Side-chain edits to a minibinder against a DUF1857 family protein

The starting design was a helical minibinder of 72 residues, set against a DUF1857 family protein from Betaproteobacteria mainly through its second and third helices and the loop that follows them. All structures and binding effects described here were predicted by computation, and none was measured in a laboratory.

Target sequence: MNYEHLVQINDPLNPLLGTLSLGQLWQGLVLRAEQPQRFVLGLEKCTILSRAGNVMERELVYGPSATVRDRVTLRPYESIEYMIDATTEHVGGSLTMSIEAPDEAQLFVRFAYRTSLASGDQADPERTSEFVKSAYRESDIDTIRVIRQMAERGDLDTAPTGPTH

Starting design: SKLTPEEPLELFPGQVKAIKELIAFFRSLRPEIRAALGPKKDEKKFKKVMKRILSAFHHVFDVAAVEAAVNN

Structure prediction before any mutation:
Amino acid sequence: MNYEHLVQINDPLNPLLGTLSLGQLWQGLVLRAEQPQRFVLGLEKCTILSRAGNVMERELVYGPSATVRDRVTLRPYESIEYMIDATTEHVGGSLTMSIEAPDEAQLFVRFAYRTSLASGDQADPERTSEFVKSAYRESDIDTIRVIRQMAERGDLDTAPTGPTH
Amino acid sequence: SKLTPEEPLELFPGQVKAIKELIAFFRSLRPEIRAALGPKKDEKKFKKVMKRILSAFHHVFDVAAVEAAVNN
């Protein structure tokens, strides 16, 4: 399954949206990668097992028996990719968060998911797919909400500005 | 400033909704699998299906909370 959607960050024609700089947005997305417990409800611990340049290997602990490893690739001010290798019990896949700036006044994040769910392992593949997509959307809206609240508190004001902002 | 445990639920309405809906979905799925496979094989198949579907969410929320709620 491949699924993507856009979340609007800045729109000068929408007074209900707060404004984030590219630097604030980037710092928020990096914090999600480095401190995911601040973004993911119920995540107990994240350990960065290794880091080589813009690639890090992480271990995520959700509970006593629920541990996940992923590989995160940063492209500064452009994107973050999270990748999980498949196992016999778990589907593999990726989540890529890409910053899109169609012009100087607008800012978006594209969330792109690639997931393989075998049809033989599902009772109702169509219903399952719709739940997966809805849950991705809801979680991604939460991610942006957390970043906005961090920015409103001044927690992101020391971030360096991006290349064009 | 770090988030406190009391604050995360108010900050994560989307994840809370998604978790609740997945719990309800898996609770509805179990009798469907039982009807298809019979009583001795339904629990093993159900757990396999649930784990595979939940593994699609490892990037986004606490899959262990869903699994625990469904198994109770």

The binder's second helix ran along a helical face of the target, from Pro13 against target Arg145 to Phe25 against target Arg127, Thr128 and Phe131. Near its beginning, binder Phe12 and Gln15 met target Phe39 and Leu41. The third helix reached the target loops carrying His90 and Asp121, and the binder loop from Phe57 to Asp62 lay among target residues including Tyr62, Ala135 and Tyr136. This design was the first lead, and every edit below refers to a binder position.

Step 1 examined Phe12Leu with Ala64Gly, and the predicted result was a large loss in binding. Phe12 had rested on target Phe39, Leu41 and Val146, while Ala64 only grazed target Tyr62 and Ala66. The variant could not be placed reliably on the target. Leucine may have filled the hydrophobic patch less well, or glycine may have loosened the fourth helix. Neither edit was kept.

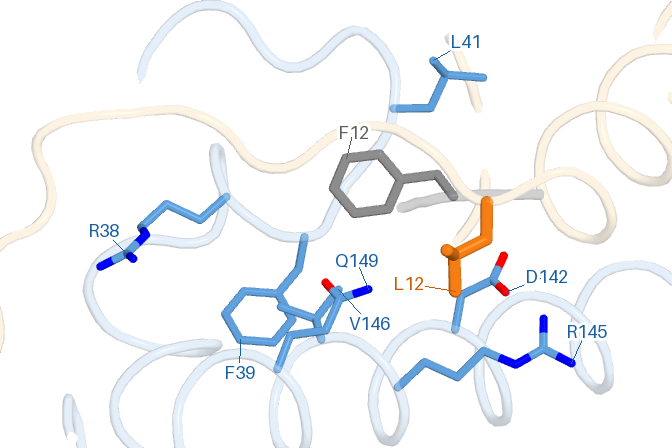
Phe12Leu is shown near target Phe39, Leu41 and Val146, with the old side chain gray, the new one orange and the target's residues blue. Throughout, dashed lines are the polar contacts of just the one model drawn; some don't hold up in repeat predictions, and the text doesn't count them.

In step 2, Gly14Phe and Ile19Val were made together, and the modelled interaction suffered badly. The backbone of Gly14 had hydrogen-bonded to target Asp142, and Ile19 had lightly touched target Leu41. No dependable binding arrangement emerged, and the pair was dropped. A phenyl ring probably lacked room where the backbone came so close to the target, though valine, a poorer helix former, may have contributed.

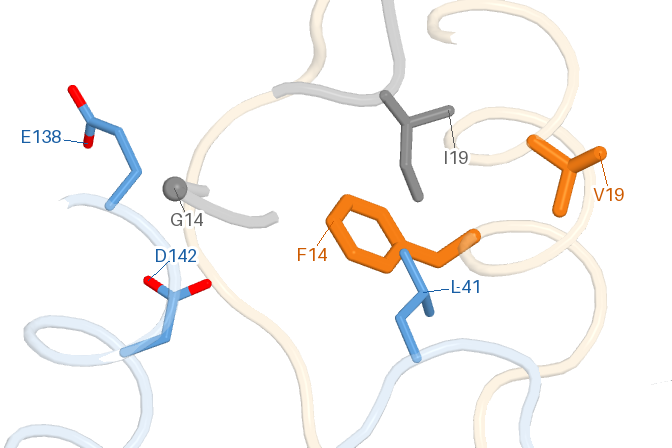
Gly14Phe and Ile19Val are laid onto the earlier design's pose beside target Leu41, Glu138 and Asp142.

Step 3 introduced Leu22Gly alone, and the target was predicted to find this binder a tighter partner. Position 22, in the second helix, only brushed target Phe131 before and after. Elsewhere, binder Phe57 gained packing on that ring, while binder Glu21, Arg52 and Asp62 lost their packing on target Phe131, Asp121 and Tyr62, respectively. Removing the leucine may have let the binder settle differently around Phe131. The variant became the current lead.

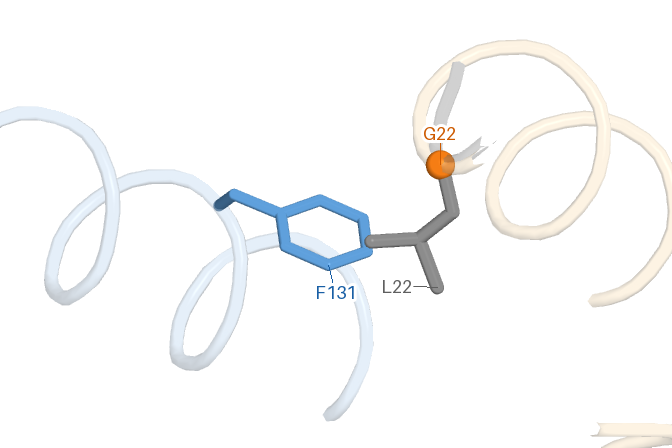
Leu22Gly is shown beside target Phe131.

After Pro13Lys and Arg52His in step 4, computed binding was far worse than that of the current lead. Pro13 had leaned on target Arg145, and Arg52, in the third helix, on target Val91. The variant had no trustworthy placement and was set aside. Lysine would bring a positive charge toward the target arginine, and histidine lacks the reach of the side chain it replaced, so either edit could have been responsible.

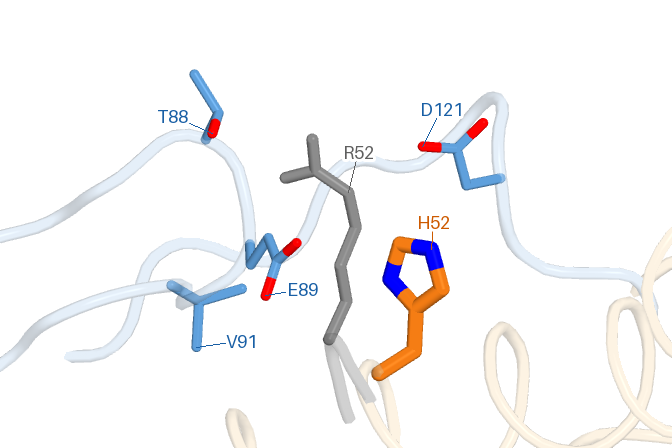
Arg52His is overlaid on the earlier design's pose near target Glu89, Val91 and Asp121.

Relative to the current lead, Lys17His with Phe61Tyr in step 5 made the predicted interaction much weaker. Lys17 had formed a salt bridge with target Glu138, and Phe61 had loosely met a largely nonpolar patch including target Val40, Leu41, Phe131 and Ala135. The new contacts could not be established. A mostly neutral histidine would probably give up the salt bridge, and the tyrosine hydroxyl may have lacked a partner. Both edits were discarded.

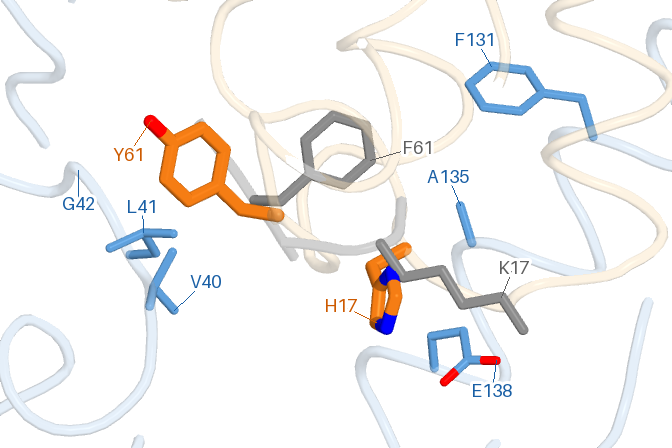
Phe61Tyr and Lys17His are laid onto the earlier design's pose with target Leu41, Phe131, Ala135 and Glu138.

Step 6 tested Phe61Ile by itself, and the variant was expected to be a far weaker binder than the current lead. It found no convincing position on the target, although the phenylalanine had made only light contacts there. Those contacts did not explain so large a loss. In this background the ring may have helped to shape the binder's own loop. The lead stayed as it was.

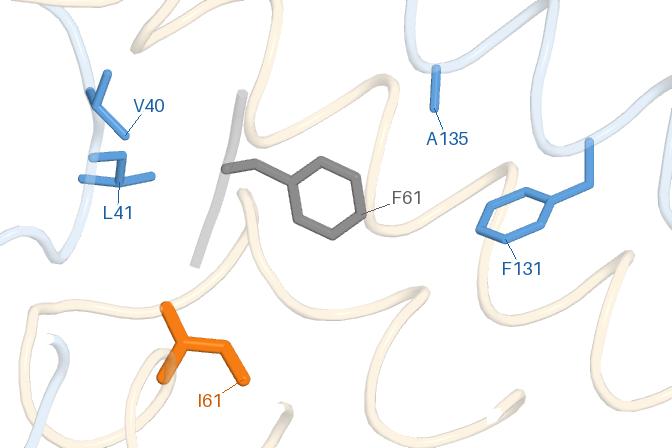
Phe61Ile is superimposed on the earlier design's pose among target Val40, Leu41, Phe131 and Ala135.

Step 7 examined Lys45Glu with His58Lys, and the computed result was a large loss against the current lead. Lys45 had only skimmed target Asp121, whereas His58 had packed against target Val68 and made a backbone hydrogen bond to target Tyr62. How the variant would sit was uncertain, and it was not kept. Glutamate may have been repelled by the aspartate, or a charged lysine may have suited the nonpolar valine less well than a flat ring did.

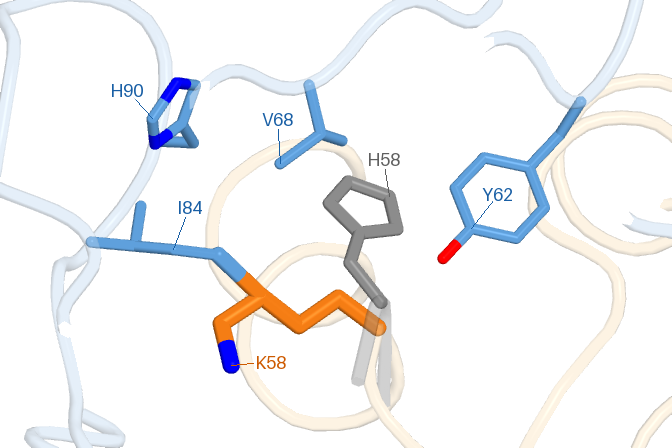
His58Lys is shown with target Tyr62, Val68, Ile84 and His90.

With Arg52Lys and His59Gly in step 8, the predicted interaction suffered severely. Arg52 had lain against target Val91. His59 had packed on target Ile84 and Leu95, with its backbone hydrogen-bonded to target Arg32. No reliable complex was obtained, so the loss of arginine's broad guanidinium group could not be separated from the loss of the histidine ring. The pair was not carried forward.

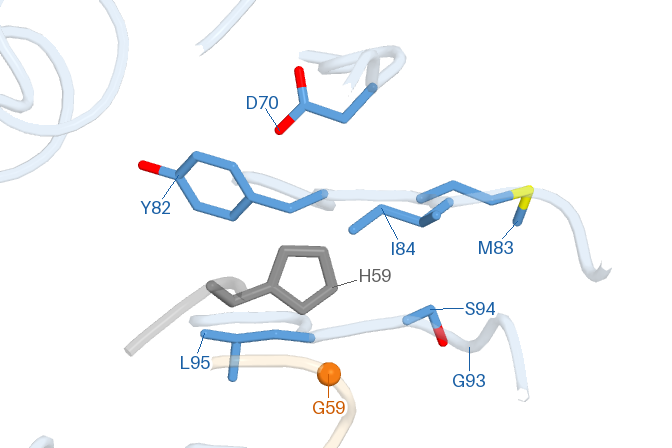
His59Gly is laid onto the earlier design's pose near target Tyr82, Ile84 and Leu95.

Step 9 introduced Gln15Val and Ala18Leu, giving the target a much looser partner in the prediction. Gln15 had hydrogen-bonded to the backbone of target Phe39 and Leu41, and Ala18 had sat against target Ala135. Valine cannot make those side-chain hydrogen bonds, and leucine may have been too large for a spot where two alanines met. The variant lacked a well-defined binding mode and was dropped.

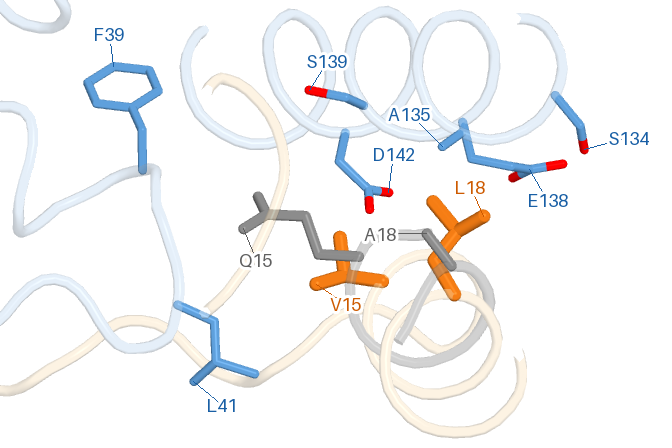
Gln15Val and Ala18Leu are shown with target Phe39, Leu41, Ala135 and Asp142.

After Glu21Ala and Phe57Leu in step 10, modelled binding was better than that of the current lead. Position 21 stayed at the edge of target Phe131 and no longer grazed target Ser134. Leu57 kept the phenylalanine's packing on target Phe131, Val132, Ala135 and Tyr136, while binder Leu9 lost its packing on target Leu41. An aliphatic side chain apparently sufficed for this hydrophobic patch, and alanine may have steadied the second helix, but the contacts did not show the source of the gain. Both edits entered the lead.

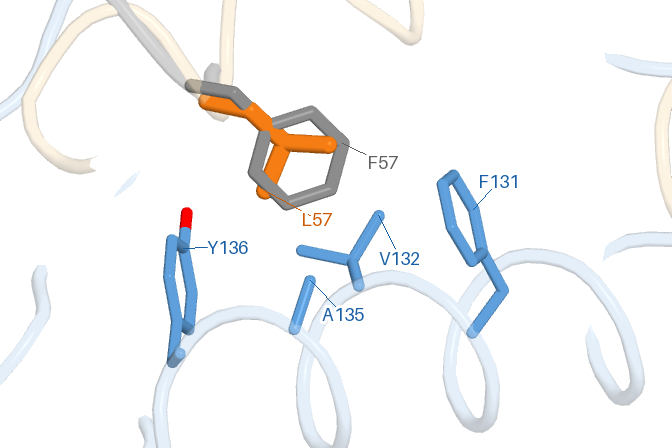
Phe57Leu is shown against target Phe131, Val132, Ala135 and Tyr136.

In step 11, Pro13Arg with His58Glu made the computed interaction far weaker than the current lead's. Pro13 had still rested on target Arg145, and His58 on target Val68 and His90. The variant could not be positioned with confidence and was discarded. As in steps 4 and 7, the cause may have been a positive charge beside the target arginine, a charged side chain replacing the ring at position 58, or both.

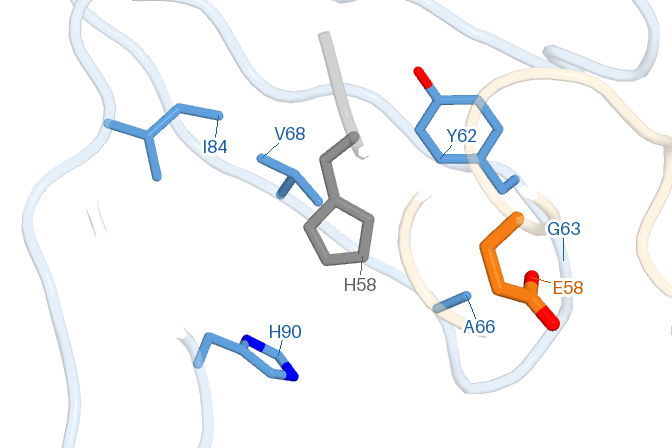
His58Glu is overlaid on the earlier design's pose near target Tyr62, Val68 and His90.

Step 12 combined Pro8Gln with His59Gly, and this variant was predicted to be a stronger binder than the current lead. Pro8, in the first helix, had made no consistent target contact, whereas Gln8 packed on target Leu41. Gly59 gave up the histidine's packing on target Tyr82, Ile84, Ser94 and Leu95 but retained the backbone hydrogen bond to target Arg32. Binder Phe12 gained packing on target Arg38 and Val146, and binder Asp62 on target Leu41. In exchange, binder His58 lost its hydrogen bond to target Tyr62, and binder Gln15 and Val60 lost packing on target Ser139 and Tyr113, respectively.

Both edits were kept, though neither could be credited alone. The histidine at position 59 was dispensable here, which cast suspicion on Arg52Lys in step 8, with the caveat that the backgrounds differed.

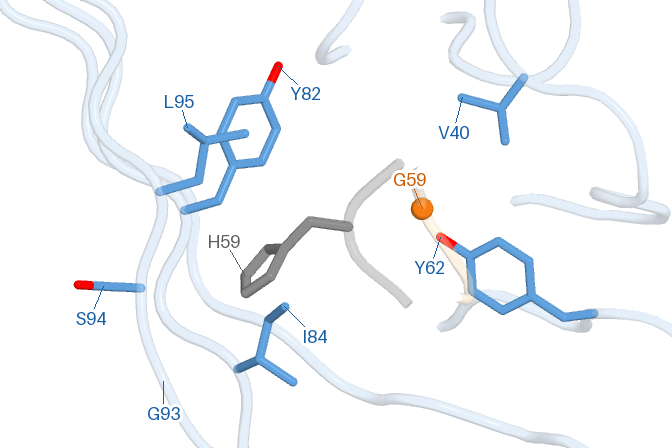
His59Gly is shown with target Tyr62, Tyr82, Ile84 and Leu95.

Step 13 examined Pro13Arg with Phe25Trp, and the result was a large predicted loss relative to the current lead. Pro13 had contacted target Arg145, and Phe25 had fitted against target Arg127, Thr128 and Phe131. The variant gave no credible complex and was not kept. Tryptophan may have crowded its site, but repulsion between the new arginine and the target's could also have accounted for the result.

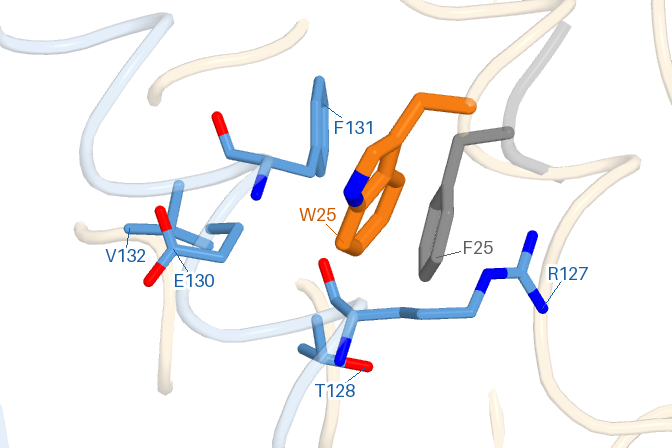
Phe25Trp is laid onto the earlier design's pose beside target Arg127, Thr128 and Phe131.

With Pro13Leu and Phe25Met in step 14, the modelled interaction suffered heavily. The same contacts were at stake, and again no reliable placement was found. Leucine is uncharged, so repulsion could not explain every loss involving position 13. Proline's rigid shape at the start of the helix may have mattered, or flexible methionine may have been a poor substitute for the ring beside target Phe131. The lead was unchanged.

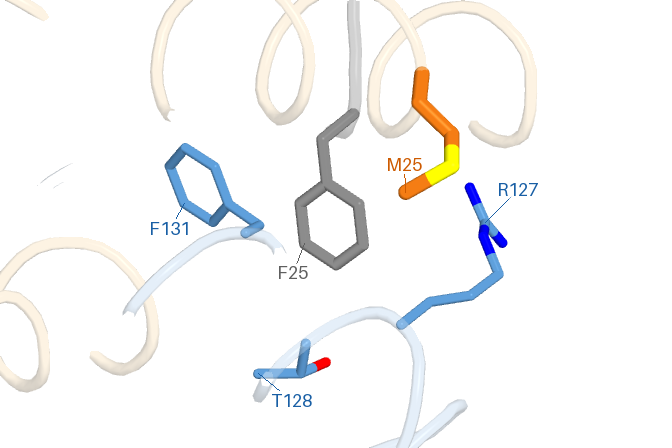
Phe25Met is superimposed on the earlier design's pose beside target Arg127, Thr128 and Phe131.

Step 15 introduced Gln8Lys and Lys41Asp, and the target was expected to find the binder an essentially unchanged partner. Lys8 lay against target Leu41 as glutamine had, which suggested that the methylene groups common to both supplied the contact. Binder position 41, in the third helix, had no lasting target contact with either charge. Binder Ile53 lost its packing on target Phe131. The current lead was retained without these edits.

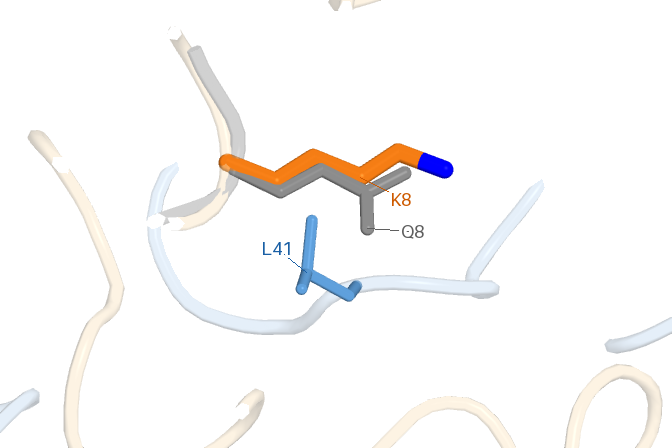
Gln8Lys is shown beside target Leu41.

After Asp42Gly and Phe61Ile in step 16, predicted binding was better than that of the current lead, and both edits were kept. Binder position 42, in the third helix, made no persistent target contact before or after. Phe61 had by now packed on target Phe131 and Ala135, whereas Ile61 only brushed these and target Leu41. Backbone hydrogen bonds from binder Gly59 to target Arg32 and from binder Asp62 to target Leu41 were also lost, so the contacts did not explain the gain. Because Phe61Ile alone had fared far worse in step 6, its effect probably depended on Asp42Gly or on the intervening edits, which included Leu57 and Gly59 in the same loop.

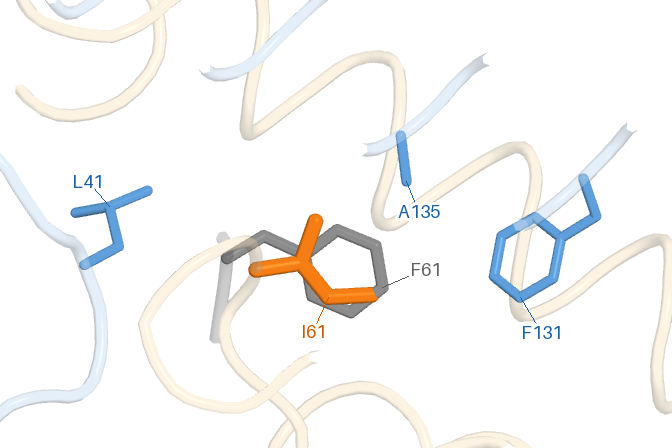
Phe61Ile is shown with target Leu41, Phe131 and Ala135.

The best design overall came from step 16 and carried Pro8Gln, Glu21Ala, Leu22Gly, Asp42Gly, Phe57Leu, His59Gly and Phe61Ile. It was predicted to bind far better than the starting design, and its interface was modelled with confidence.

Final design: SKLTPEEQLELFPGQVKAIKAGIAFFRSLRPEIRAALGPKKGEKKFKKVMKRILSALHGVIDVAAVEAAVNN

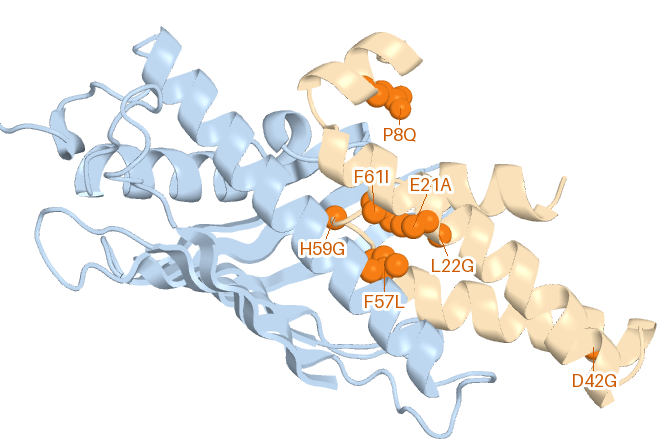
The whole final complex is shown with the target pale blue, the binder pale orange and the side chains that differ from the start as orange spheres.

The predictions favored a binder that kept its second helix close to the target's helical face. Phe12 covered the target patch of Phe39, Leu41 and Val146, and compact Pro13, Gly14 and Ala18 sat against target Arg145, Asp142 and Ala135. Gln15 supplied hydrogen bonds to the target backbone, Lys17 a positive charge for target Glu138, and Phe25 a ring beside target Phe131. Farther along, the favored designs kept Arg52 on target Val91 and His58 on target Val68. These preferences were inferred from paired edits, as were the things to avoid: bulk at binder positions 14 and 18, a nonpolar residue at 15, a charged replacement at 58, and the loss of Pro13 or Arg52.

The predictions also favored smaller binder side chains around target Phe131, with glycine at 22, the only gain traced to a single edit, alanine at 21 and a still hydrophobic leucine at 57. Glutamine or lysine at binder position 8 could reach target Leu41. Glycine at 59 and isoleucine at 61 were favored only in particular combinations, so changes to that binder loop were best judged together with the rest of the design.